The target is a sigma factor from Blautia, possibly just one domain of it: MLYHISKSILKNDSDCGDAVQETILKAYEKLPTLKKEKYFRTWITRILINECKGILRKRKMLFHMKNIWTI

The starting design is a 77-residue minibinder: SIEDLEAELAELRKELRKAMKEYVKVLKNGNSSAKERDKSFRRLLRIIDEMMDVSEELEEMDEDDEDELAALDDDDN

Co-folded model of the target and the binder:
């Protein structure tokens, strides 16, 4: 399920794998803060979306730098 | 029932914490094989998938808590 959600946001399997791995590591650190287990799906999905947004921002910044130098 | 699903999630949370600890331990072990890391990761994903399914079923049954969820878990700004 996490990979499926990440593919709806990201364009390649490598970035999807990175996002899922980071989501799991952050979920491990944040699991004690999950007060009600019934919110698990929404809680872990929020973490995943935030990781995907970070990857997209990084790629957008790298693309911008390349355009400055090539133009 | 809601109580049955909540009890299942509580048990899965315990299993999740154990699987996460094992995965981190396998990652940090310089002697672990790629097969061991992949096996531990896939077990962890199966537990996560099950928890997401049960959590979704509970959210559909318990609409009054949706506003509370939005307020509680949004500290990843």
């Amino acid at each position: 399920m996490l990979y499926h959600i990440s593919k709806s946001i990201l364009k390649n399997d490598s970035d999807c794998g990175d996002a899922v791995q980071e989501t799991i590591l952050k979920a491990y650190e944040k699991l004690p803060t999950l007060k009600k287990e019934k919110y698990f799906r929404t809680w872990i999905t929020r973490i995943l979306i935030n990781e995907c947004k970070g990857i997209l921002r990084k790629r957008k910044m790298l693309f911008h730098m390349k355009n400055i130098w090539t133009i | 029932s809601i109580e049955d699903l909540e009890a299942e999630l509580a048990e899965l949370r315990k299993e999740l914490r154990k699987a996460m600890k094992e995965y981190v331990k396998v990652l940090k072990n310089g002697n672990s094989s790629a097969k061991e890391r992949d096996k531990s990761f896939r077990r962890l994903l199966r537990i996560i998938d099950e928890m997401m399914d049960v959590s979704e079923e509970l959210e559909e049954m318990d609409e009054d808590d949706e506003d509370e969820l939005a307020a509680l878990d949004d500290d990843d700004n």

The site is a largely helical surface where the target's L2, I24, Y28, L31, F40 and I44 offer hydrophobic contact. Beside them run a charged loop, carrying K36, E37 and K38, and a helix bearing R41 and R46. The binder lays two long helices across this surface, followed by a loop and a short, acidic third helix.

Each trial changes the best design so far, called the parent. All structures and outcomes here are computed, by predicting each complex and scoring its interface, and none is measured.

Trial 1 makes D49V+E56Y, and predicted affinity decreases sharply. In the parent, binder D49 hydrogen bonds to the backbone of target M1, and binder E56 forms a salt bridge with target R41. Valine cannot make that hydrogen bond, and tyrosine has no charge. The variant cannot be placed reliably on the target, so either loss is only a possible cause.

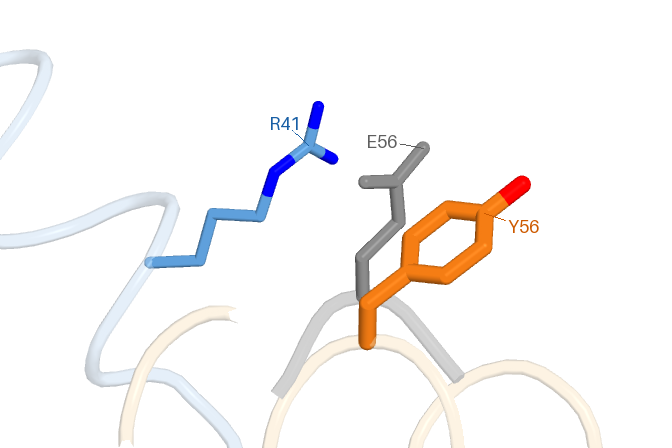
E56Y beside target R41, with the old side chain in gray, the new one in orange and target residues in blue. In every panel, a dashed line is a polar contact in that particular model; the text goes by what most predictions agree on, which may be fewer bonds.

Trial 2, F41Y+L45W, is inferior by the score. Binder F41 originally rests against target I24, and binder L45 against target Y3. The new tyrosine only grazes target M1 and L2, while the tryptophan meets both of them and R41. The binder shifts, losing the hydrogen bond from its Y23 to target Q21, which suggests that the bulkier pair does not fit the original arrangement.

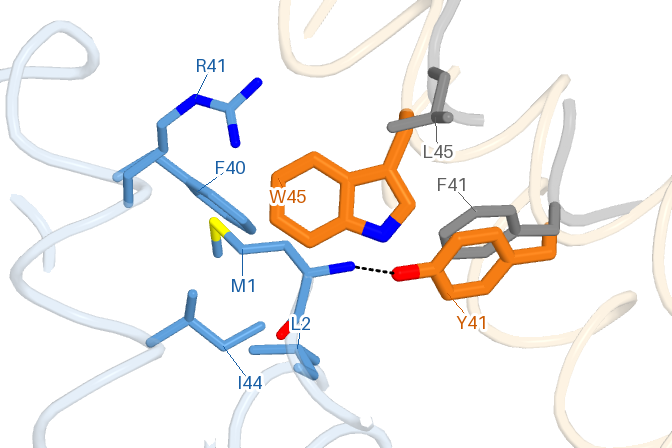
F41Y+L45W near target M1, L2, F40, R41 and I44, with the old binder overlaid on the new pose.

Trial 3 introduces E59Y+D62H and leaves predicted binding essentially unchanged. Binder position 59 trades a hydrogen bond to target T42 for contact with the ring of target Y39. At binder position 62, a salt bridge to target K38 fades to a glancing touch. The new packing may offset the lost polar contacts, and the parent stays.

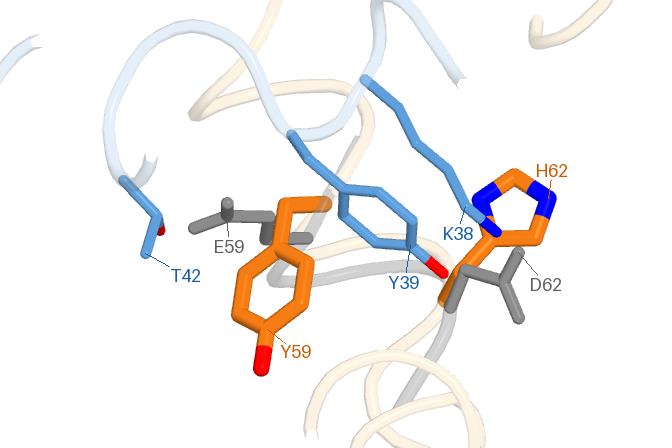
E59Y+D62H with target K38, Y39 and T42.

With R13L+D76A in trial 4, predicted affinity increases. Binder R13 gives up a salt bridge to target E37 and hydrogen bonds to the backbone of target L31 and L34, and the leucine lies against L31 and E37 instead. Binder position 76, previously without a steady partner, gains a backbone hydrogen bond to target K30, as does its neighbor N77. Nonpolar packing or a better seated, less acidic tail could be responsible. Both changes enter the parent.

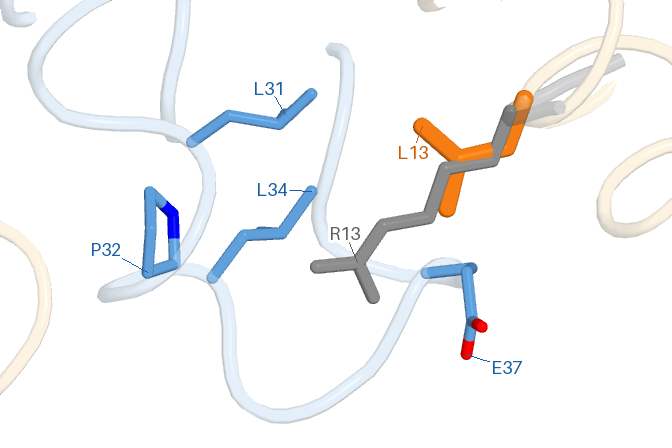
R13L among target L31, P32, L34 and E37.

Trial 5 brings D73V+D75S, which scores about level with the parent and is not kept. Binder D73 and D75 touch target R46 and T33 respectively, whereas neither replacement finds a lasting partner. Some nearby contacts also disappear, so this part of the tail seems to contribute little.

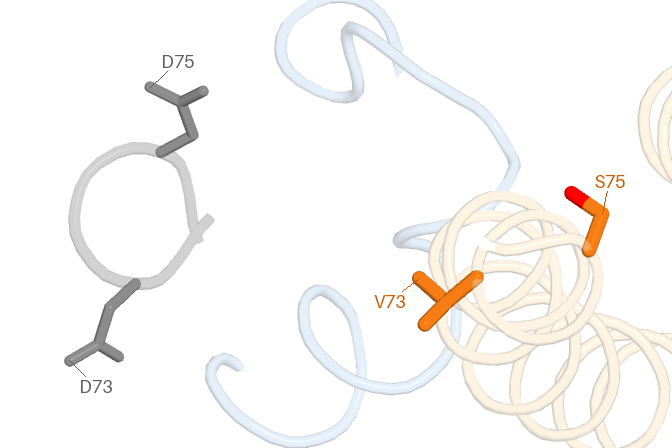
D73V+D75S, with the old binder overlaid on the new pose and no target residue near enough to draw.

In trial 6, E56A+E59F is expected neither to help nor to hurt. The alanine nearly loses touch with target R41, and the phenylalanine swaps the hydrogen bond to target T42 for contact with Y39, much as tyrosine does there. Neither binder glutamate looks essential, though both remain in the parent.

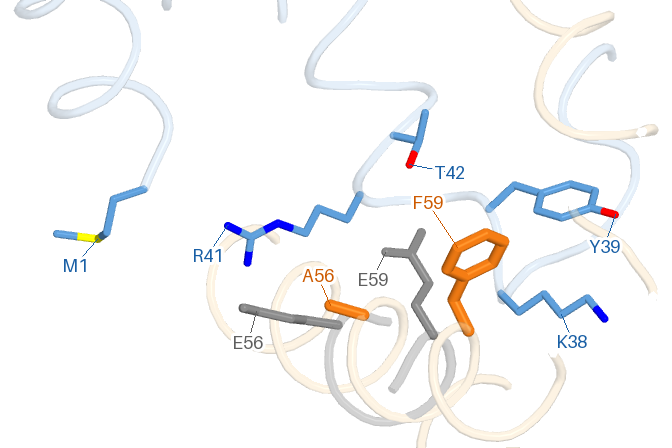
E56A+E59F with target M1, K38, Y39, R41 and T42.

Trial 7 makes L45F+M52Y, and predicted binding is greatly reduced. Binder M52 nestles among target M1, L2, F40, R41 and I44. Tyrosine reaches target I5 but loses L2, F40 and I44, while binder position 45 moves from target I24 to L2 and V20. A rigid ring with a polar tip plausibly suits this pocket less than flexible methionine, although the pair does not isolate that effect.

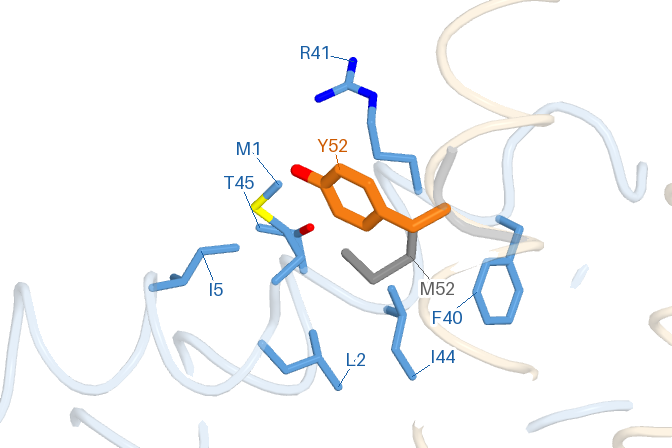
M52Y surrounded by target M1, L2, I5, F40, R41, I44 and T45.

Trial 8, M52W+D62Y, is far inferior by the score. Tryptophan keeps most of the methionine's neighbors and adds target I5, but loses target F40. The tyrosine still touches target K38, without the salt bridge. Both aromatic replacements of binder M52 thus give up F40 and accompany a large drop, suggesting that shape matters more than bulk here.

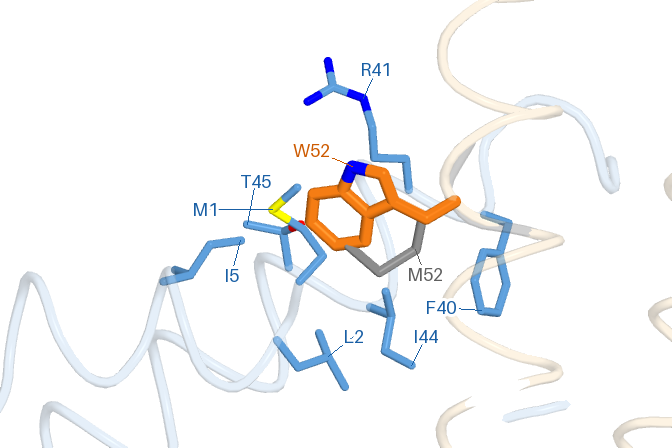
M52W surrounded by target M1, L2, I5, F40, R41, I44 and T45.

With R17K+E56Y in trial 9, predicted affinity holds roughly steady, and the parent stands. Lysine touches target L31 as the arginine does, and tyrosine takes the glutamate's place against target R41. Since E56Y is tolerated here, D49V becomes the likelier cause of the drop in trial 1.

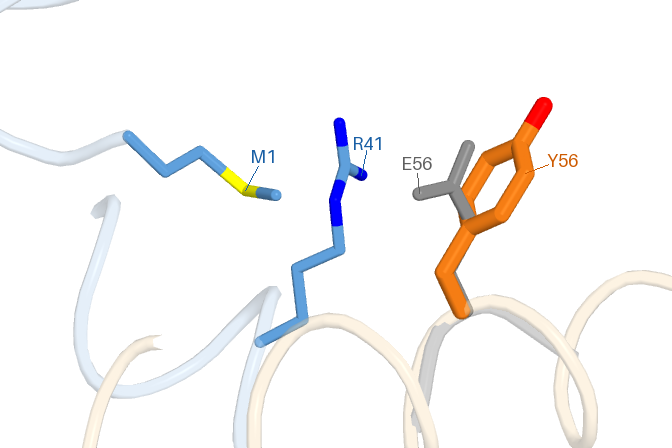
E56Y next to target M1 and R41.

Trial 10 introduces M20A+L44A, and predicted binding is improved. Binder A20 keeps the contact with target Y28 but loses A27, while binder A44 sits against target I24, which the larger leucine hardly meets. Binder L27 and F41 gain contact with target L25 and V20 respectively, although binder Y23 loses its hydrogen bond to target Q21. Smaller side chains may let the helices settle more closely. The pair is carried forward.

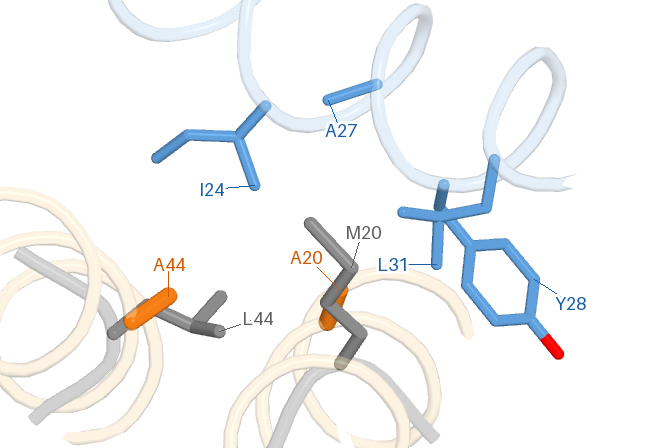
M20A+L44A facing target I24, A27, Y28 and L31.

Trial 11, R17Y+E56G, is about equal to the parent by the score and is set aside. The tyrosine keeps the contact with target L31 and adds Y28, while glycine all but gives up target R41. These effects may cancel, or both may be small.

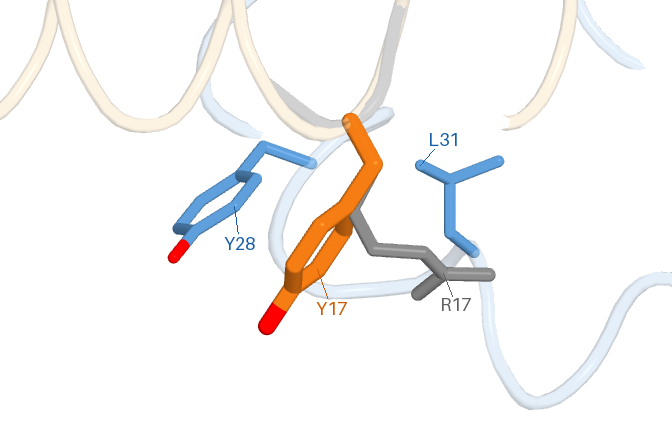
R17Y beside target Y28 and L31.

In trial 12, L45F+D53E makes no clear difference to predicted binding, so the parent stays. Binder position 45 keeps target V20 and exchanges I24 for Y3, and either acid at binder position 53 only brushes target M1. Tolerance of L45F points toward M52Y as the problem in trial 7, with the caution that the parent has changed since then.

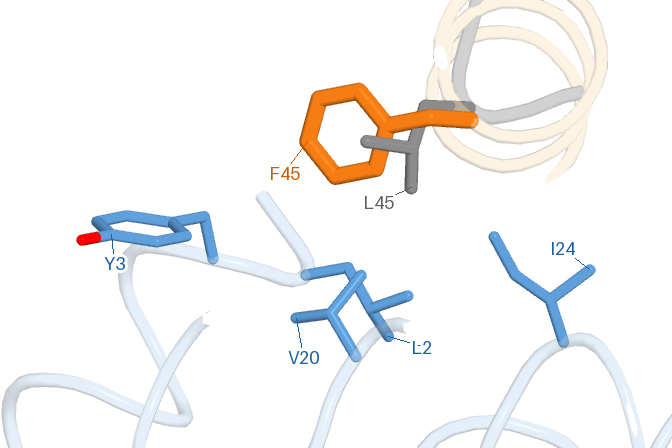
L45F among target L2, Y3, V20 and I24.

Trial 13 makes S55D+D73E, a pair that is expected to hurt. Binder S55 hydrogen bonds to the backbone of target K38, F40 and R41, and aspartate retains only the bond to R41. Binder E73 touches target R46 but lacks the earlier salt bridge. Because binder D73 is replaced without evident cost in trial 5, the likelier cause is losing a small hydroxyl that fits snugly against the target backbone.

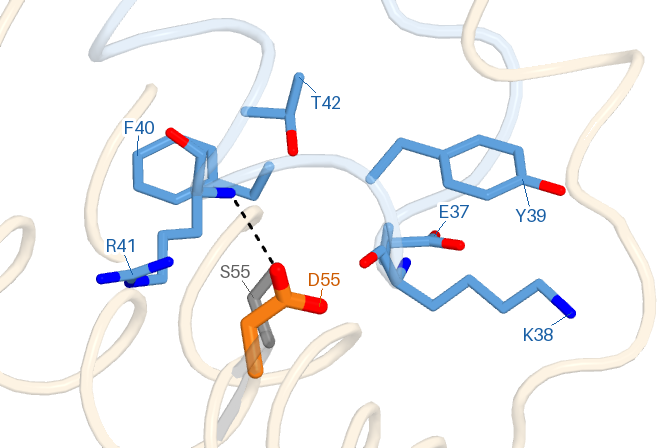
S55D against the target stretch from E37 to T42.

Trial 14 brings M51A+D53S, which is superior by the score. Alanine maintains the methionine's contact with target F40, and serine, like the aspartate, scarcely reaches target M1. Binder L13 now meets F40 as binder I48 leaves it, and binder Y23 regains its hydrogen bond to target Q21. Less crowding around F40 is a reasonable guess, but neither change is tested alone. Both join the parent.

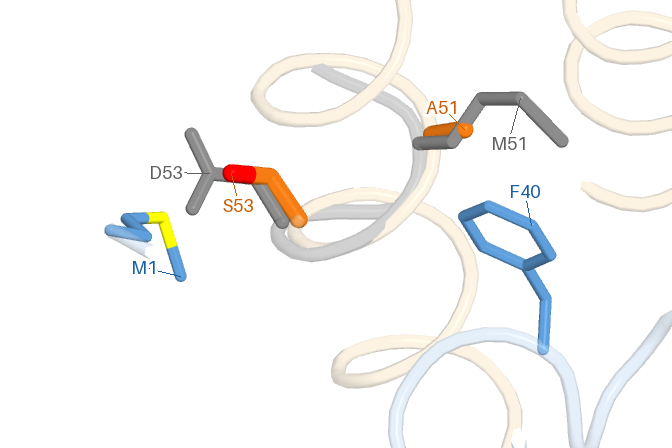
M51A+D53S with target M1 and F40.

With R17F+N29D in trial 15, predicted binding is about the same, and neither change is kept. Phenylalanine preserves the arginine's contacts with target L31 and P32 and adds Y28, while binder position 29 has no stable contact in either form. As in trial 11, an extra ring against Y28 comes with no net gain.

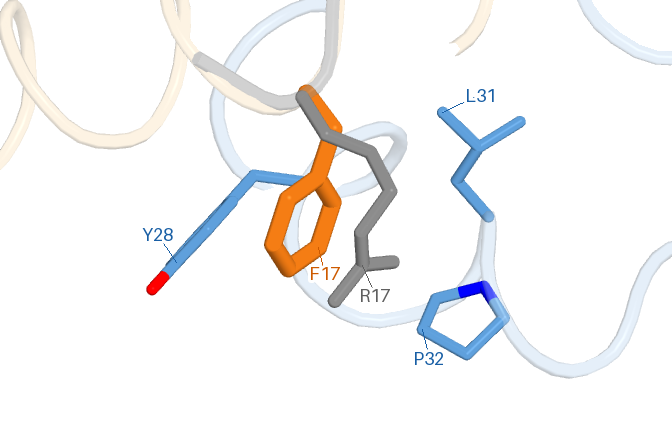
R17F near target Y28, L31 and P32.

Trial 16, A10S+D64A, scores on a par with the parent, which remains in place. Binder position 10 stays at the fringe of target E37. Binder A64 makes fuller contact with target Y39 than the aspartate does, but this added loop contact appears to count for little.

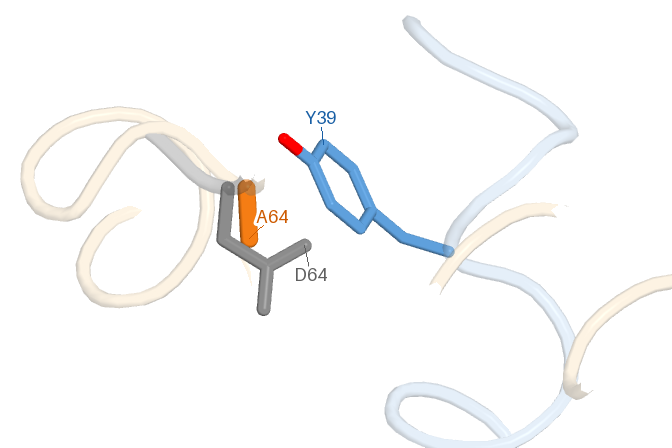
D64A beside target Y39.

Trial 17 introduces E68D+D75N, and predicted affinity hardly moves. The shorter acid keeps the salt bridge to target K36 but loses a hydrogen bond to target Y39. Binder position 75 exchanges its hydrogen bond with target K30 for one to the backbone of target T33. These look like even trades, and the parent is retained.

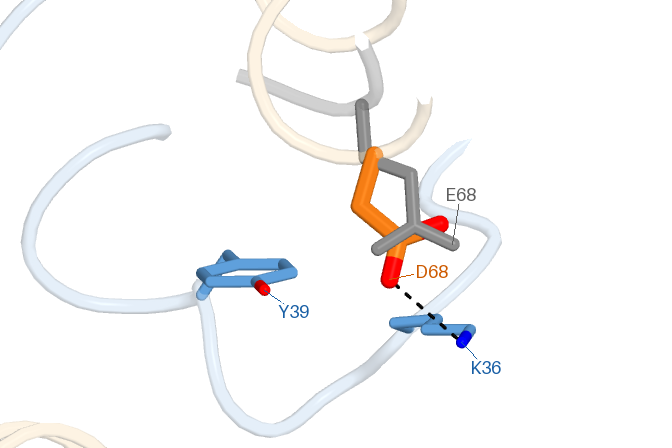
E68D with target K36 and Y39.

In trial 18, D49F+E59H is expected to hurt badly. Phenylalanine lies against target M1 but cannot hydrogen bond to its backbone as the aspartate does, and histidine loses the glutamate's contacts with target Y39 and T42. Other replacements of binder E59 are tolerated, whereas both trials that remove binder D49 fall steeply. That implicates the D49 hydrogen bond, without clearing the histidine.

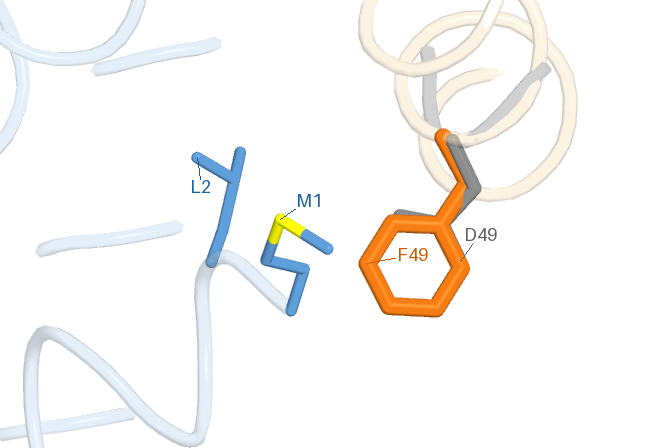
D49F next to target M1 and L2.

Trial 19 makes L72R+D73Y, leaving predicted binding effectively unchanged and the parent in place. Binder L72 sits among target Y39, T42 and W43, and binder D73 pairs with target R46. Neither new residue holds a steady contact, and binder E68 lets go of target K36. Losing so much at no clear cost again suggests that the third helix is secondary.

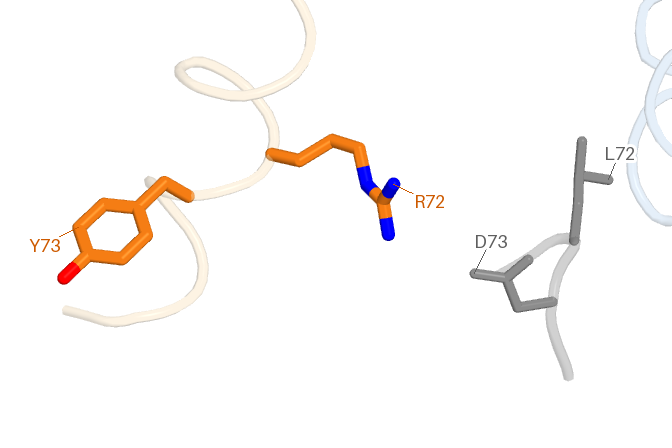
L72R+D73Y, with the old binder superimposed on the new pose and no target residue within drawing range.

The best design overall carries R13L+M20A+L44A+M51A+D53S+A76 in place of D76, the combined changes of trials 4, 10 and 14. It is far superior to the start by the score, and its interface is predicted with confidence.

Its sequence is: SIEDLEAELAELLKELRKAAKEYVKVLKNGNSSAKERDKSFRRALRIIDEAMSVSEELEEMDEDDEDELAALDDDAN

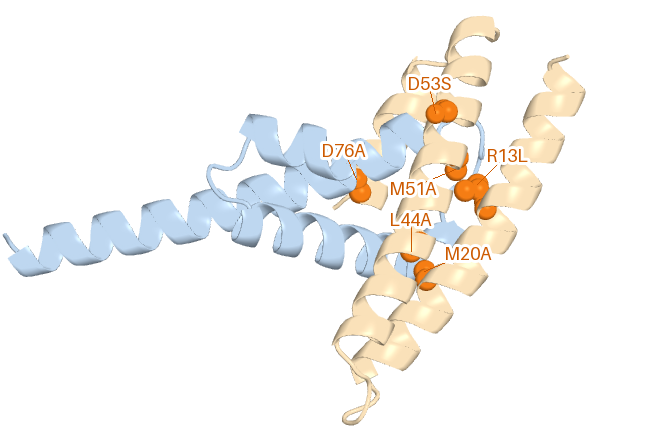
The final complex, with the target in pale blue, the binder in pale orange and side chains that differ from the start as orange spheres.

The predictions favor a binder anchored by D49, M52 and S55 on its second helix. Aspartate at 49 accepts a hydrogen bond from the backbone of target M1, flexible methionine at 52 fills the pocket lined by target L2, F40 and I44, and small serine at 55 bonds to the target backbone at K38, F40 and R41. Their importance is inferred from paired changes, but every trial that replaces one lowers predicted affinity.

Around those anchors, the predictions favor compact nonpolar side chains: leucine at binder position 13, and alanine at 20, 44 and 51, facing target Y28, I24 and F40 respectively. Binder positions 17, 56 and 59 and much of the third helix accept varied chemistry with little predicted effect.

What the predictions discourage is a large aromatic at binder position 52, a hydrophobic residue at 49, aspartate at 55, and enlarging 41 and 45 together. On this target, modelled binding seems to depend more on close fit and hydrogen bonds to the backbone at the center of the site than on extra bulk or added contacts at its edge.